# Fitting an antibody to a helical surface of mixed charge

A surface that mixes charged and nonpolar groups poses a double problem. A binder must cover the nonpolar atoms while finding partners for the charges it draws out of water, and a side chain that attracts one neighbor may repel the next. The target here, a PH domain-containing protein from Kaistia (possibly a single domain of it), presents such a surface, mostly on helices. The binder is an antibody Fv. All structures and binding effects described here are computed, not measured in a laboratory.

Target sequence: MDVLELLGALHNALQAGASVDDTESWMQAFGAIRREIEADPKSDKYDIETLDVLAGKLATLIAELEAGRPEPDFKPARTWVAALGAAVHRRRS

Starting Fv: VH: EVKLLESGPGLVQPSQTLSLTCTVSGFTHTLFEVSWVRQPPGKGLEWIAAITDDGTPYYNSALKSRLSINRDTSKSQVFLKMNSLQTEDTAIYFCTREDLDEDSEYWGPGTMVTVSS VL: DIQMTQSPPSLSASLGDKVTITCQASQDILFYVAWYQQKPGKAPRQLIRYANELLLGTPSRFSGSGSGRDFSFSISNVASEDIASYYCLQLFSPYTFGAGTKLEIK

Predicted starting complex, target first:
Amino acid sequence: MDVLELLGALHNALQAGASVDDTESWMQAFGAIRREIEADPKSDKYDIETLDVLAGKLATLIAELEAGRPEPDFKPARTWVAALGAAVHRRRS
Amino acid sequence: EVKLLESGPGLVQPSQTLSLTCTVSGFTHTLFEVSWVRQPPGKGLEWIAAITDDGTPYYNSALKSRLSINRDTSKSQVFLKMNSLQTEDTAIYFCTREDLDEDSEYWGPGTMVTVSS
Amino acid sequence: DIQMTQSPPSLSASLGDKVTITCQASQDILFYVAWYQQKPGKAPRQLIRYANELLLGTPSRFSGSGSGRDFSFSISNVASEDIASYYCLQLFSPYTFGAGTKLEIK
């Protein structure tokens, strides 16, 4: 699956109504995205550092879901997934 | 407190080169992208260029042949040059920077550039 | 380059109205659109990014929607402070603004 398709799918999955049961699939998608970007010779420092930021945002969201927080905040992770997708697309254009 | 401030020559003659500086302050980290946007008097917004933290430039394709964008090693200043100025390049020039962690986008006040004989 | 066709070029509204502005992209840009407000004599302010995500400090009466090529921006309960020009920006590559929509209160 193309890395932009993986990012789009992850962005769509990171929405209210998602549960702790979905988190393994998010981390599998993130792992695939990271491997594709790290293997791409066109990737730059911004892309690598954005992957690290996104990992932290996902970890925070997952911790909120595991703790049963009544209104988990999906926005930081969604925003950084979208930002990474824009950067990857712009560089490959 | 994040602030951006444009500085430039104000009045320039046609065929000359425009040099603009965006000074970025109030950030505690250096990883950021800066964009330039212009607005001719009474007209709409036009995105013209950006530069990433590691110095990768991006340009409006219609202007690319006349543009050069760079940043200093401290990454607190971003420089835009535009060659072969025409009267149609008269505009307010803004620099802008997004901050995804603060869920914000910061703009300078803009600097007016008039291209006239 | 990706063109953003924004309409209408101007709107006249009464206080309390709901207004809607549209942008159509010349190609599929997924959700990569932002919406800006510019009050007279001021720098633009980004209100919405990625089609429907309100930035911190954006009043909830502002909303965005759409995907693919067709995007909408709405202001519910229009107030006097909403007098401004509004622009879409595609964030796909390279960035391009719509032509803008001037909102006036009648």
């Amino acid at each position: 699956m193309d890395v932009l398709e993986l990012l789009g799918a992850l962005h769509n999955a990171l929405q209210a109504g998602a549960s702790v049961d979905d988190t393994e699939s998010w981390m599998q998608a993130f792992g695939a995205i990271r491997r594709e970007i790290e293997a791409d010779p066109k990737s730059d420092k911004y892309d690598i550092e954005t992957l690290d930021v996104l990992a932290g945002k996902l970890a925070t969201l997952i911790a909120e879901l595991e703790a049963g927080r009544p209104e988990p905040d999906f926005k930081p992770a969604r925003t950084w997934v979208a930002a990474l997708g824009a950067a990857v697309h712009r560089r490959r254009s | 407190e994040v602030k951006l401030l444009e500085s430039g020559p104000g009045l320039v003659q046609p065929s000359q080169t425009l040099s603009l500086t965006c000074t970025v302050s109030g950030f505690t980290h250096t990883l950021f992208e800066v964009s330039w946007v212009r607005q001719p008097p009474g007209k709409g917004l036009e995105w013209i260029a950006a530069i990433t933290d590691d110095g990768t430039p991006y340009y409006n394709s219609a202007l690319k042949s006349r543009l050069s964008i760079n940043r200093d090693t401290s990454k607190s200043q971003v420089f835009l040059k535009m060659n072969s100025l025409q009267t149609e390049d008269t505009a307010i020039y803004f620099c802008t920077r997004e901050d995804l962690d603060e869920d914000s986008e910061y703009w300078g006040p803009g600097t007016m550039v008039t291209v006239s004989s | 380059d990706i063109q953003m066709t924004q309409s209408p070029p101007s709107l006249s509204a009464s206080l309390g109205d709901k207004v809607t502005i549209t942008c159509q992209a010349s190609q599929d840009i997924l959700f990569y659109v932002a919406w800006y407000q510019q009050k007279p004599g001021k720098a633009p302010r980004q209100l919405i990014r990625y089609a429907n995500e309100l930035l911190l400090g954006t009043p909830s009466r502002f909303s965005g929607s759409g995907s693919g090529r067709d995007f909408s921006f709405s202001i519910s309960n229009v107030a006097s402070e909403d007098i401004a020009s509004y622009y879409c920006l595609q964030l796909f590559s390279p960035y391009t603004f719509g032509a803008g929509t001037k909102l006036e209160i009648k």

Binder residues carry the prefix HC or LC for the heavy or light chain, and residues without a prefix belong to the target. Numbering runs sequentially along each chain and follows no antibody scheme.

In the starting model, the heavy chain faces the stretch from Asp44 to Glu49, covers Trp80, and forms salt bridges with Lys45, Lys57, Lys75 and Arg90. Aromatic residues of the light chain lie against His11, Thr79, Ala82, Ala86 and His89. Each variant is built on and compared with the current lead, initially this Fv.

## The Tyr46 patch and the His11 edge

Variant 1 combines HC L31F and LC N52G. After these substitutions, the predicted affinity is about the same. HC Leu31 rests against Tyr46 and Glu49, and the phenylalanine also reaches Thr50, Val53 and Trp80, while the glycine gives up only a glancing contact with Arg78. The wider coverage brings no evident net benefit, and the starting Fv remains the current lead.

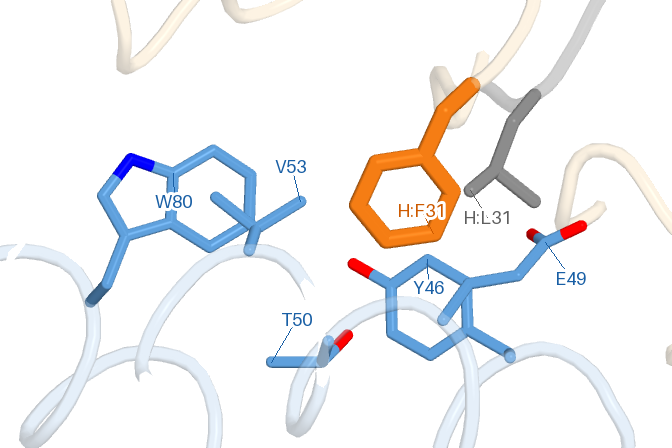
HC L31F beside Tyr46, Glu49, Thr50, Val53 and Trp80, with the old side chain in gray, the new one in orange and target residues in blue. Throughout, dashed lines are the polar contacts of just the one model drawn; the text goes by what most predictions agree on, which may be fewer bonds.

Variant 2 pairs HC D53S with LC F31Y, and the prediction flags a possible affinity gain. HC Asp53 forms a salt bridge with Lys45 but also sits near the negative Glu49. Serine removes both interactions, HC Thr52 and HC Asp54 settle against Tyr46, and HC Leu31 reaches Trp80. The new light-chain tyrosine keeps the contacts with His11 and Ala82. Relief of repulsion is a plausible cause, though neither substitution is tested alone. Both enter the current lead.

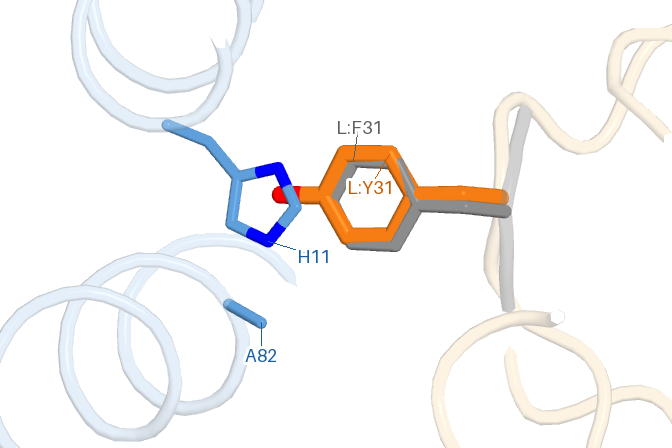
LC F31Y beside His11 and Ala82.

Variant 3 carries LC Y31F, LC F92Y and LC P94G. If these go ahead, the current lead is expected to be by far the better binder. The contacts do not explain this: both rings keep their partners, and LC Ser93 even gains a hydrogen bond to the target's Ser93. LC Pro94 has no persistent target contact, so glycine may act by loosening CDR-L3. The variant is dropped.

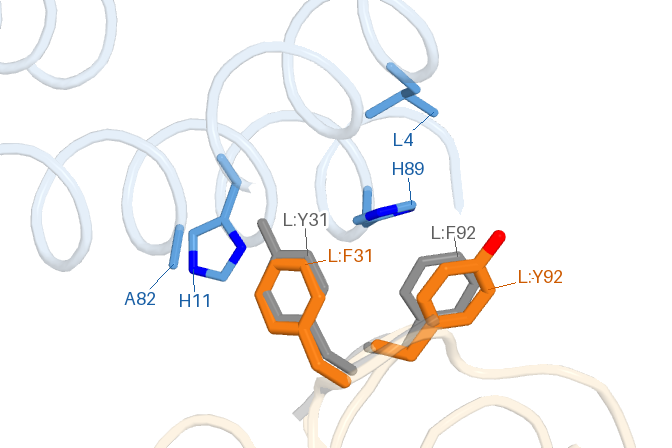
LC Y31F and LC F92Y with Leu4, His11, Ala82 and His89.

Variant 4 introduces LC Y31F, LC Y32F and LC E53I, after which the computed affinity is essentially unchanged. LC Phe32 still covers Ala82, Gly85 and Ala86 but loses the tyrosine's hydrogen bonds to the target backbone. The isoleucine trades a hydrogen bond to Thr79 for packing against Lys75 and Arg78, and LC Phe31 keeps its neighbors. These polar bonds seem replaceable, perhaps because they merely repay the cost of displacing water. The current lead stays.

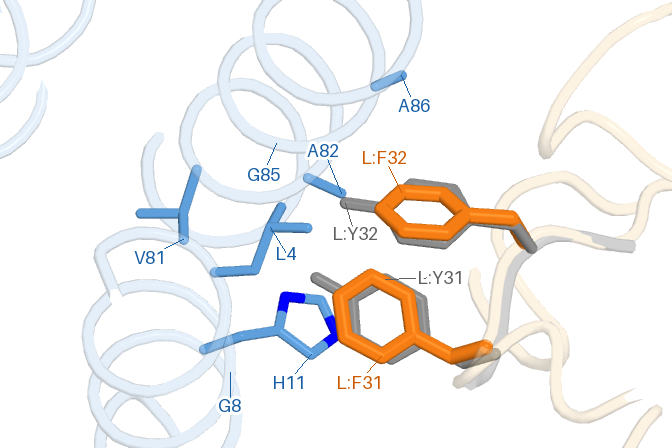
LC Y32F and LC Y31F near His11, Ala82, Gly85 and Ala86.

## The charged border at Asp44, Glu49 and Arg90

Variant 5, with HC E33D and HC T56Q, is flagged for a possible loss of predicted affinity. Aspartate keeps the charge of HC Glu33 but is a methylene shorter, and the salt bridge to Arg90 disappears. Glutamine loses the hydrogen bonds that HC Thr56 makes to Asp44 and Arg91. Even conservative substitutions can break interactions that depend on reach, and neither is kept.

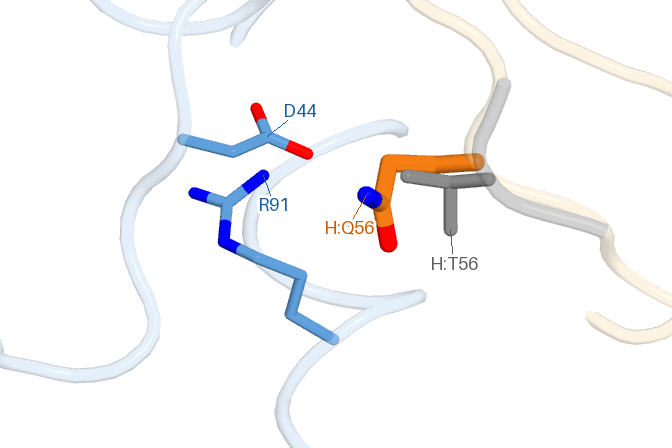
HC T56Q beside Asp44 and Arg91.

Variant 6 makes the substitutions HC L31T, HC T52N, HC D54A and LC L54Y. If they are adopted, the current lead is predicted to be outperformed. HC Thr31 gives up Thr50 but gains a hydrogen bond to Glu49, and HC Asn52 gains one to Asp44, both still touching Tyr46. HC Ala54 removes a negative charge near Asp44 and fits against Asp44, Lys45 and Tyr46. LC Tyr54 preserves a backbone hydrogen bond to Lys75. Together, these changes suggest that the acidic border prefers small neutral partners. All four are carried forward.

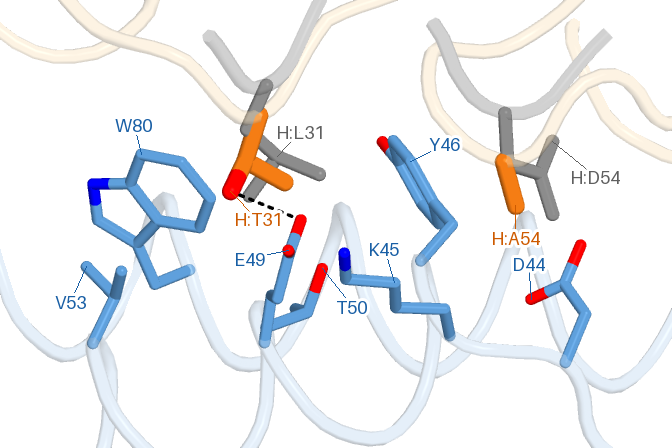
HC L31T and HC D54A with Asp44, Lys45, Tyr46, Glu49 and Trp80.

Variant 7 combines HC T31D and HC E33K. After this pair, the modelled affinity is lower. The aspartate loses the threonine's hydrogen bond to Glu49 and only grazes Tyr46 and Trp80. The lysine replaces the salt bridge to Arg90 with a like charge. Both appear mismatched to the local charge, and the current lead stands.

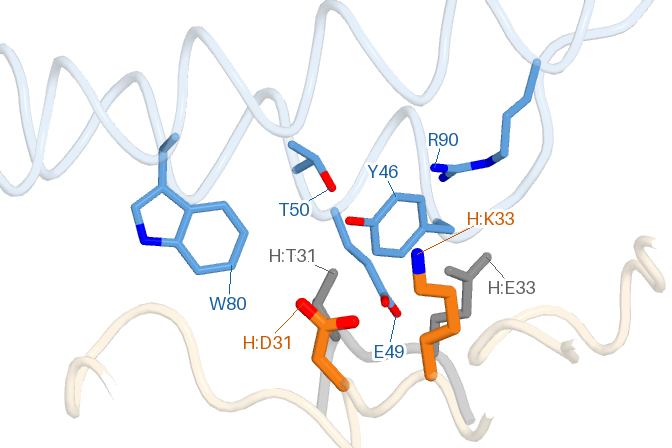
HC T31D and HC E33K with Tyr46, Glu49, Trp80 and Arg90.

Variant 8 contains HC T31S, HC Y58A, HC L100Y and LC S93N, and the calculation points to possibly no change in affinity. The serine retains only Tyr46, and the alanine loses a hydrogen bond to Arg91. Meanwhile, HC Tyr100 extends the leucine's packing from Thr79 and Trp80 to Ala83, and LC Asn93 shifts from Arg90 to His89. Gains and losses may cancel, and the set is not adopted.

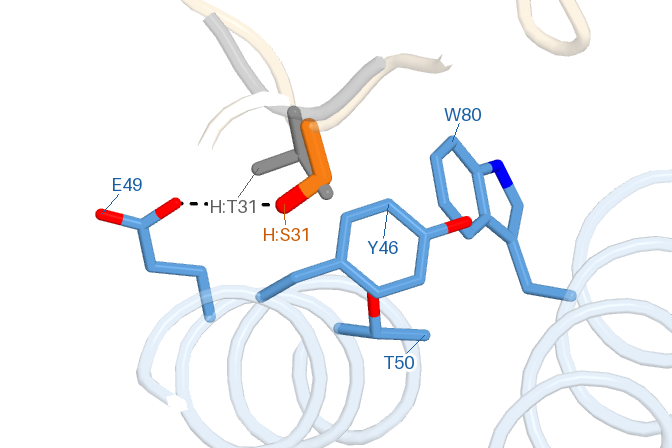
HC T31S beside Tyr46, Glu49, Thr50 and Trp80.

Variant 9 pairs HC A54G with LC Y31F. If both are made, the current lead is expected to be matched. Glycine keeps only light contact with Lys45 and Tyr46, while phenylalanine covers His11 and Ala82 as tyrosine does. Neither the methyl group of HC Ala54 nor the hydroxyl of LC Tyr31 seems essential. The current lead is retained.

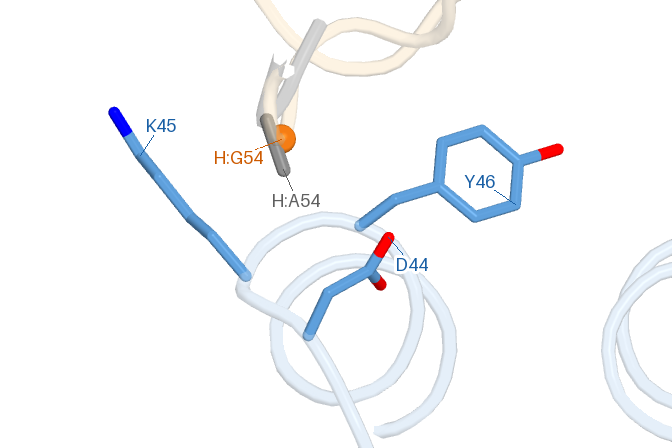
HC A54G beside Asp44, Lys45 and Tyr46.

## The helical face from Lys75 to Arg90

Variant 10 brings together HC S53L, HC D103Y, LC Y31S and LC S93Q. After these substitutions, the predicted affinity is much lower. HC Tyr103 touches Lys75 but cannot replace the aspartate's salt bridge, and LC Ser31 no longer covers His11 and Ala82. The glutamine moves to His89, losing Arg90 and the hydrogen bond to the target's Ser93. New leucine contacts with Lys45, Tyr46 and Glu49 evidently do not compensate. The loss cannot be assigned to one substitution, and all are discarded.

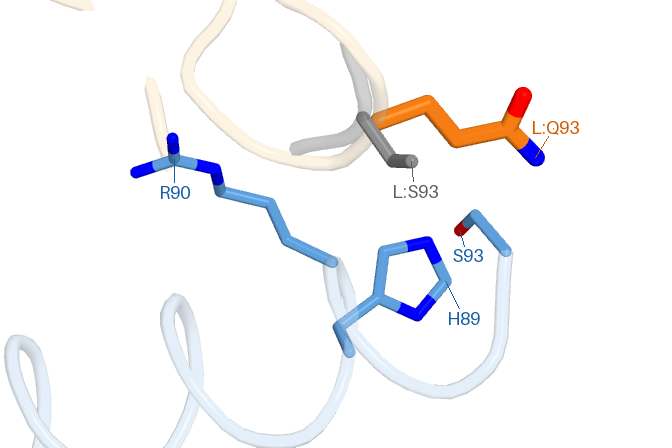
LC S93Q beside the target's His89, Arg90 and Ser93.

Variant 11 carries HC L100F, LC F92Y and LC P94L, and the model signals a possible affinity gain. HC Phe100 keeps Thr79 and Trp80 and adds Ala83. LC Leu94 reaches Arg90 and the target's Ser93, where proline has no lasting contact. LC Tyr92 stays against His89, although a backbone hydrogen bond is lost. Added nonpolar packing at the center and rim is the likeliest explanation, and this variant becomes the current lead.

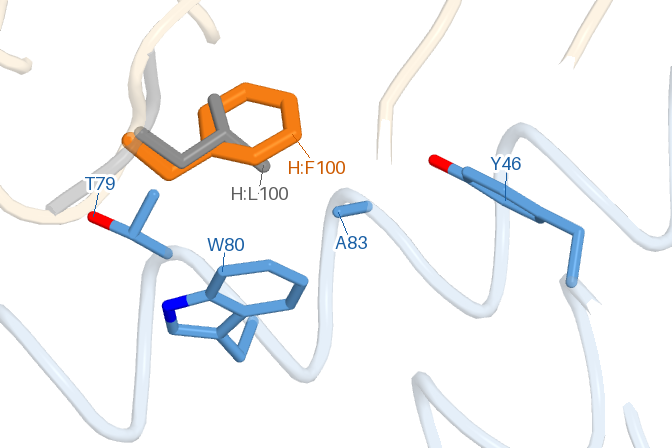
HC L100F with Tyr46, Thr79, Trp80 and Ala83.

Variant 12 consists of HC F32W, HC N52F, HC F100L and LC Y50N. If these go ahead, the current lead is predicted to remain the better binder. HC Phe52 gives up the hydrogen bond to Asp44 and lies against Arg90, which loses its salt bridge to HC Glu33, possibly through crowding. The leucine lets go of Ala83, and the asparagine loses most of the tyrosine's contact with Thr79 and Ala82. The tryptophan, like the ring it replaces, only brushes Tyr46. None is kept.

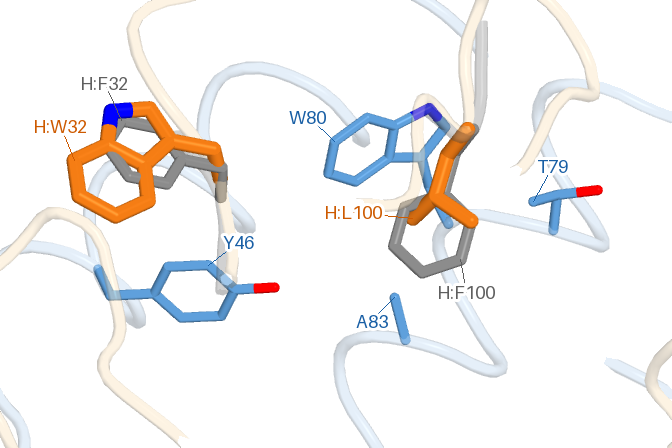
HC F100L and HC F32W with Tyr46, Thr79, Trp80 and Ala83.

Variant 13 introduces LC Y50E and LC Y54H, after which the computed affinity is about the same. The glutamate leaves Thr79, keeps Ala82 and forms a hydrogen bond to His11, while LC Arg49 replaces LC Glu53 as the partner of Thr79. The hydrogen bond to Lys75 survives with histidine, as expected for one made by the binder's backbone. CDR-L2 appears to allow alternative polar networks, and the current lead is unchanged.

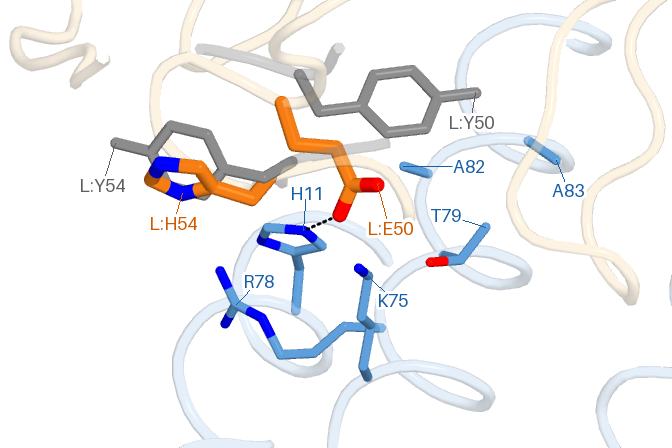
LC Y50E and LC Y54H near His11, Lys75, Thr79 and Ala82.

Variant 14, with LC Y32F and LC E53I, registers as possibly neutral for predicted affinity. The phenylalanine loses both the hydrogen bond and the packing at Ala82 but still covers Gly85, Ala86 and His89. The isoleucine exchanges Thr79 for Lys75, and LC Asn52 gains a hydrogen bond to Arg78. As in variant 4, the hydroxyl of LC Tyr32 seems dispensable. The current lead stays.

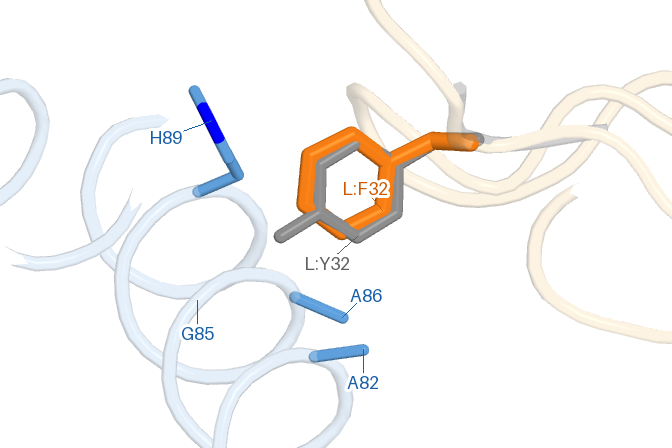
LC Y32F beside Ala82, Gly85, Ala86 and His89.

## The flanks at Tyr46 and His89

Variant 15 combines HC T31R, LC E53Q, LC Y92S and LC L94Q. If they are made, the current lead is expected to bind better. The arginine forms hydrogen bonds to Tyr46 and Thr50 in place of Glu49, LC Gln53 adds one to His11, and the serine forms one to His89. However, the ring against His89 and the leucine against Arg90 are gone. New hydrogen bonds may be poor compensation for lost packing, and the variant is set aside.

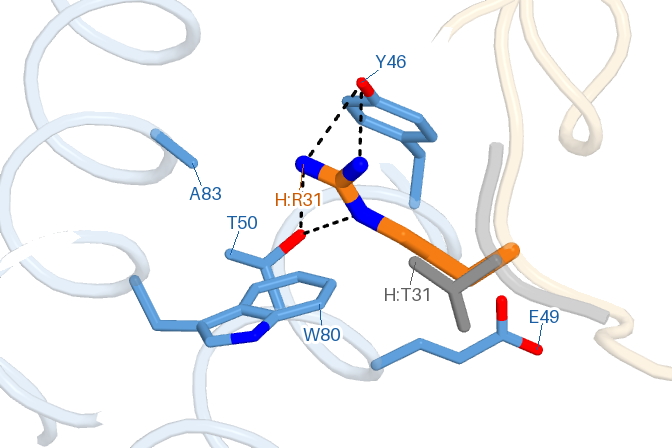
HC T31R with Tyr46, Glu49, Thr50 and Trp80.

Variant 16 contains HC N52Y, HC Y58F and LC Y32L. After these substitutions, the modelled affinity is far lower. Leucine only skims the surface that LC Tyr32 covers from Ala82 to His89. HC Tyr52 loses the hydrogen bond to Asp44, and HC Ala54 loses contact with Asp44 and Tyr46, while HC Phe58 keeps Arg90. Either the missing light-chain ring or the added bulk in CDR-H2 could be responsible. The current lead stands.

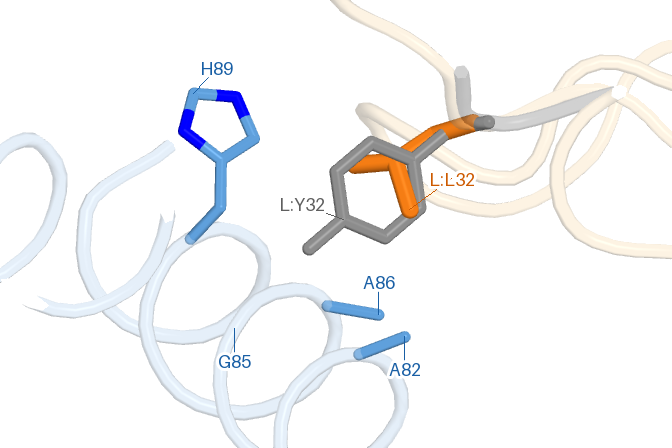
LC Y32L beside Ala82, Gly85, Ala86 and His89.

Variant 17 carries HC T30A, HC F32Y, HC E98Q and LC Y31V, and the prediction flags a possible large affinity loss. The three heavy-chain positions have at most marginal target contact before or after. Valine loses Ala82 and scarcely reaches His11, and elsewhere HC Phe100 parts from Thr79. As in variant 10, removing the ring of LC Tyr31 accompanies a steep predicted drop, although indirect heavy-chain effects cannot be excluded. Nothing is carried forward.

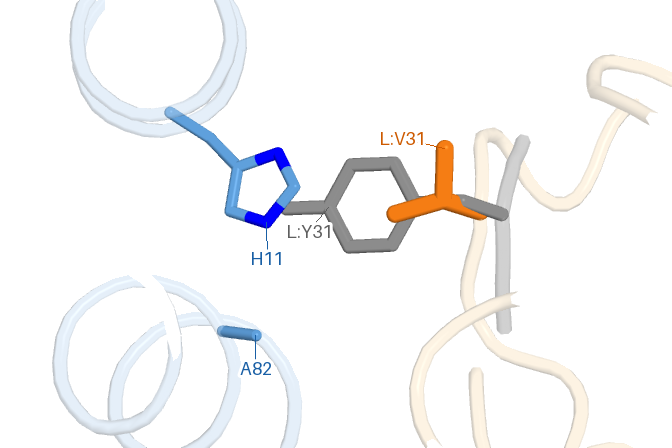
LC Y31V beside His11 and Ala82.

Variant 18 pairs HC F32M with HC Y58Q. If both go ahead, the current lead is predicted to be the stronger binder. Methionine remains at the fringe of Tyr46, and glutamine only grazes Arg90, against which HC Tyr58 rests. HC Glu33 and LC Leu94 also lose their packing against Arg90, suggesting that the enclosure of this arginine has loosened. Alanine at HC position 58 keeps its contact in variant 8, so a ring may not be strictly required. The pair is not kept.

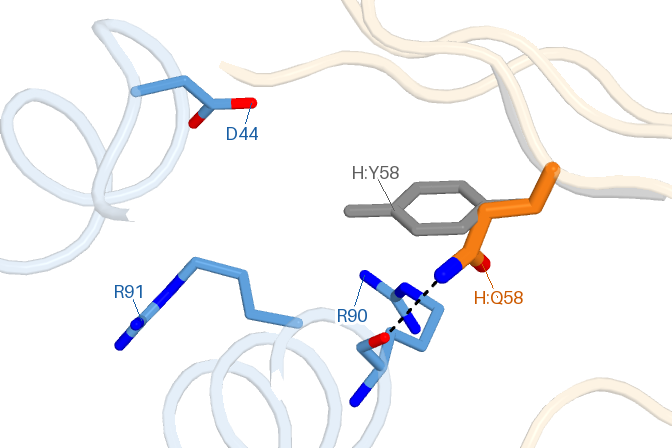
HC Y58Q beside Asp44, Arg90 and Arg91.

## The interface as a whole

The best design is variant 11, which has a confidently modelled interface and is predicted to bind far better than the starting Fv. It carries HC L31T, HC T52N, HC D53S, HC D54A and HC L100F, together with LC F31Y, LC L54Y, LC F92Y and LC P94L.

Final Fv: VH: EVKLLESGPGLVQPSQTLSLTCTVSGFTHTTFEVSWVRQPPGKGLEWIAAINSAGTPYYNSALKSRLSINRDTSKSQVFLKMNSLQTEDTAIYFCTREDFDEDSEYWGPGTMVTVSS VL: DIQMTQSPPSLSASLGDKVTITCQASQDILYYVAWYQQKPGKAPRQLIRYANEYLLGTPSRFSGSGSGRDFSFSISNVASEDIASYYCLQLYSLYTFGAGTKLEIK

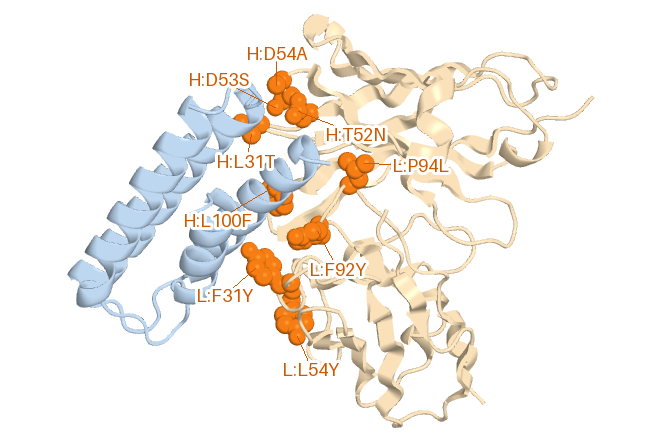
The whole final complex, with the target in pale blue, the binder in pale orange and the side chains that differ from the start as orange spheres.

Because every variant changes several residues, the preferences of single positions are inferences. On the helical face, where alanines and glycine leave room for rings, the predictions favor aromatic side chains: phenylalanine or tyrosine at LC positions 31 and 32, and phenylalanine at HC position 100 against Trp80 and Ala83. At the rim, they favor a ring at LC position 92 against His89, with LC Leu94 and HC Tyr58 flanking Arg90.

The favored designs keep HC Glu33, HC Asp101 and HC Asp103 opposite Arg90, Lys57 and Lys75 respectively, although HC Asp101 is never varied. Near Asp44 and Glu49, the predictions instead favor compact neutral residues, with hydrogen-bonding side chains at HC positions 31 and 52 and small ones at HC positions 53 and 54. LC positions 53 and 54 appear tolerant of change.

The predictions argue against acids beside the acidic border, a shorter or positive residue at HC position 33, large rings at HC position 52, glycine at LC position 94, and trading the rings of CDR-L1 for smaller side chains.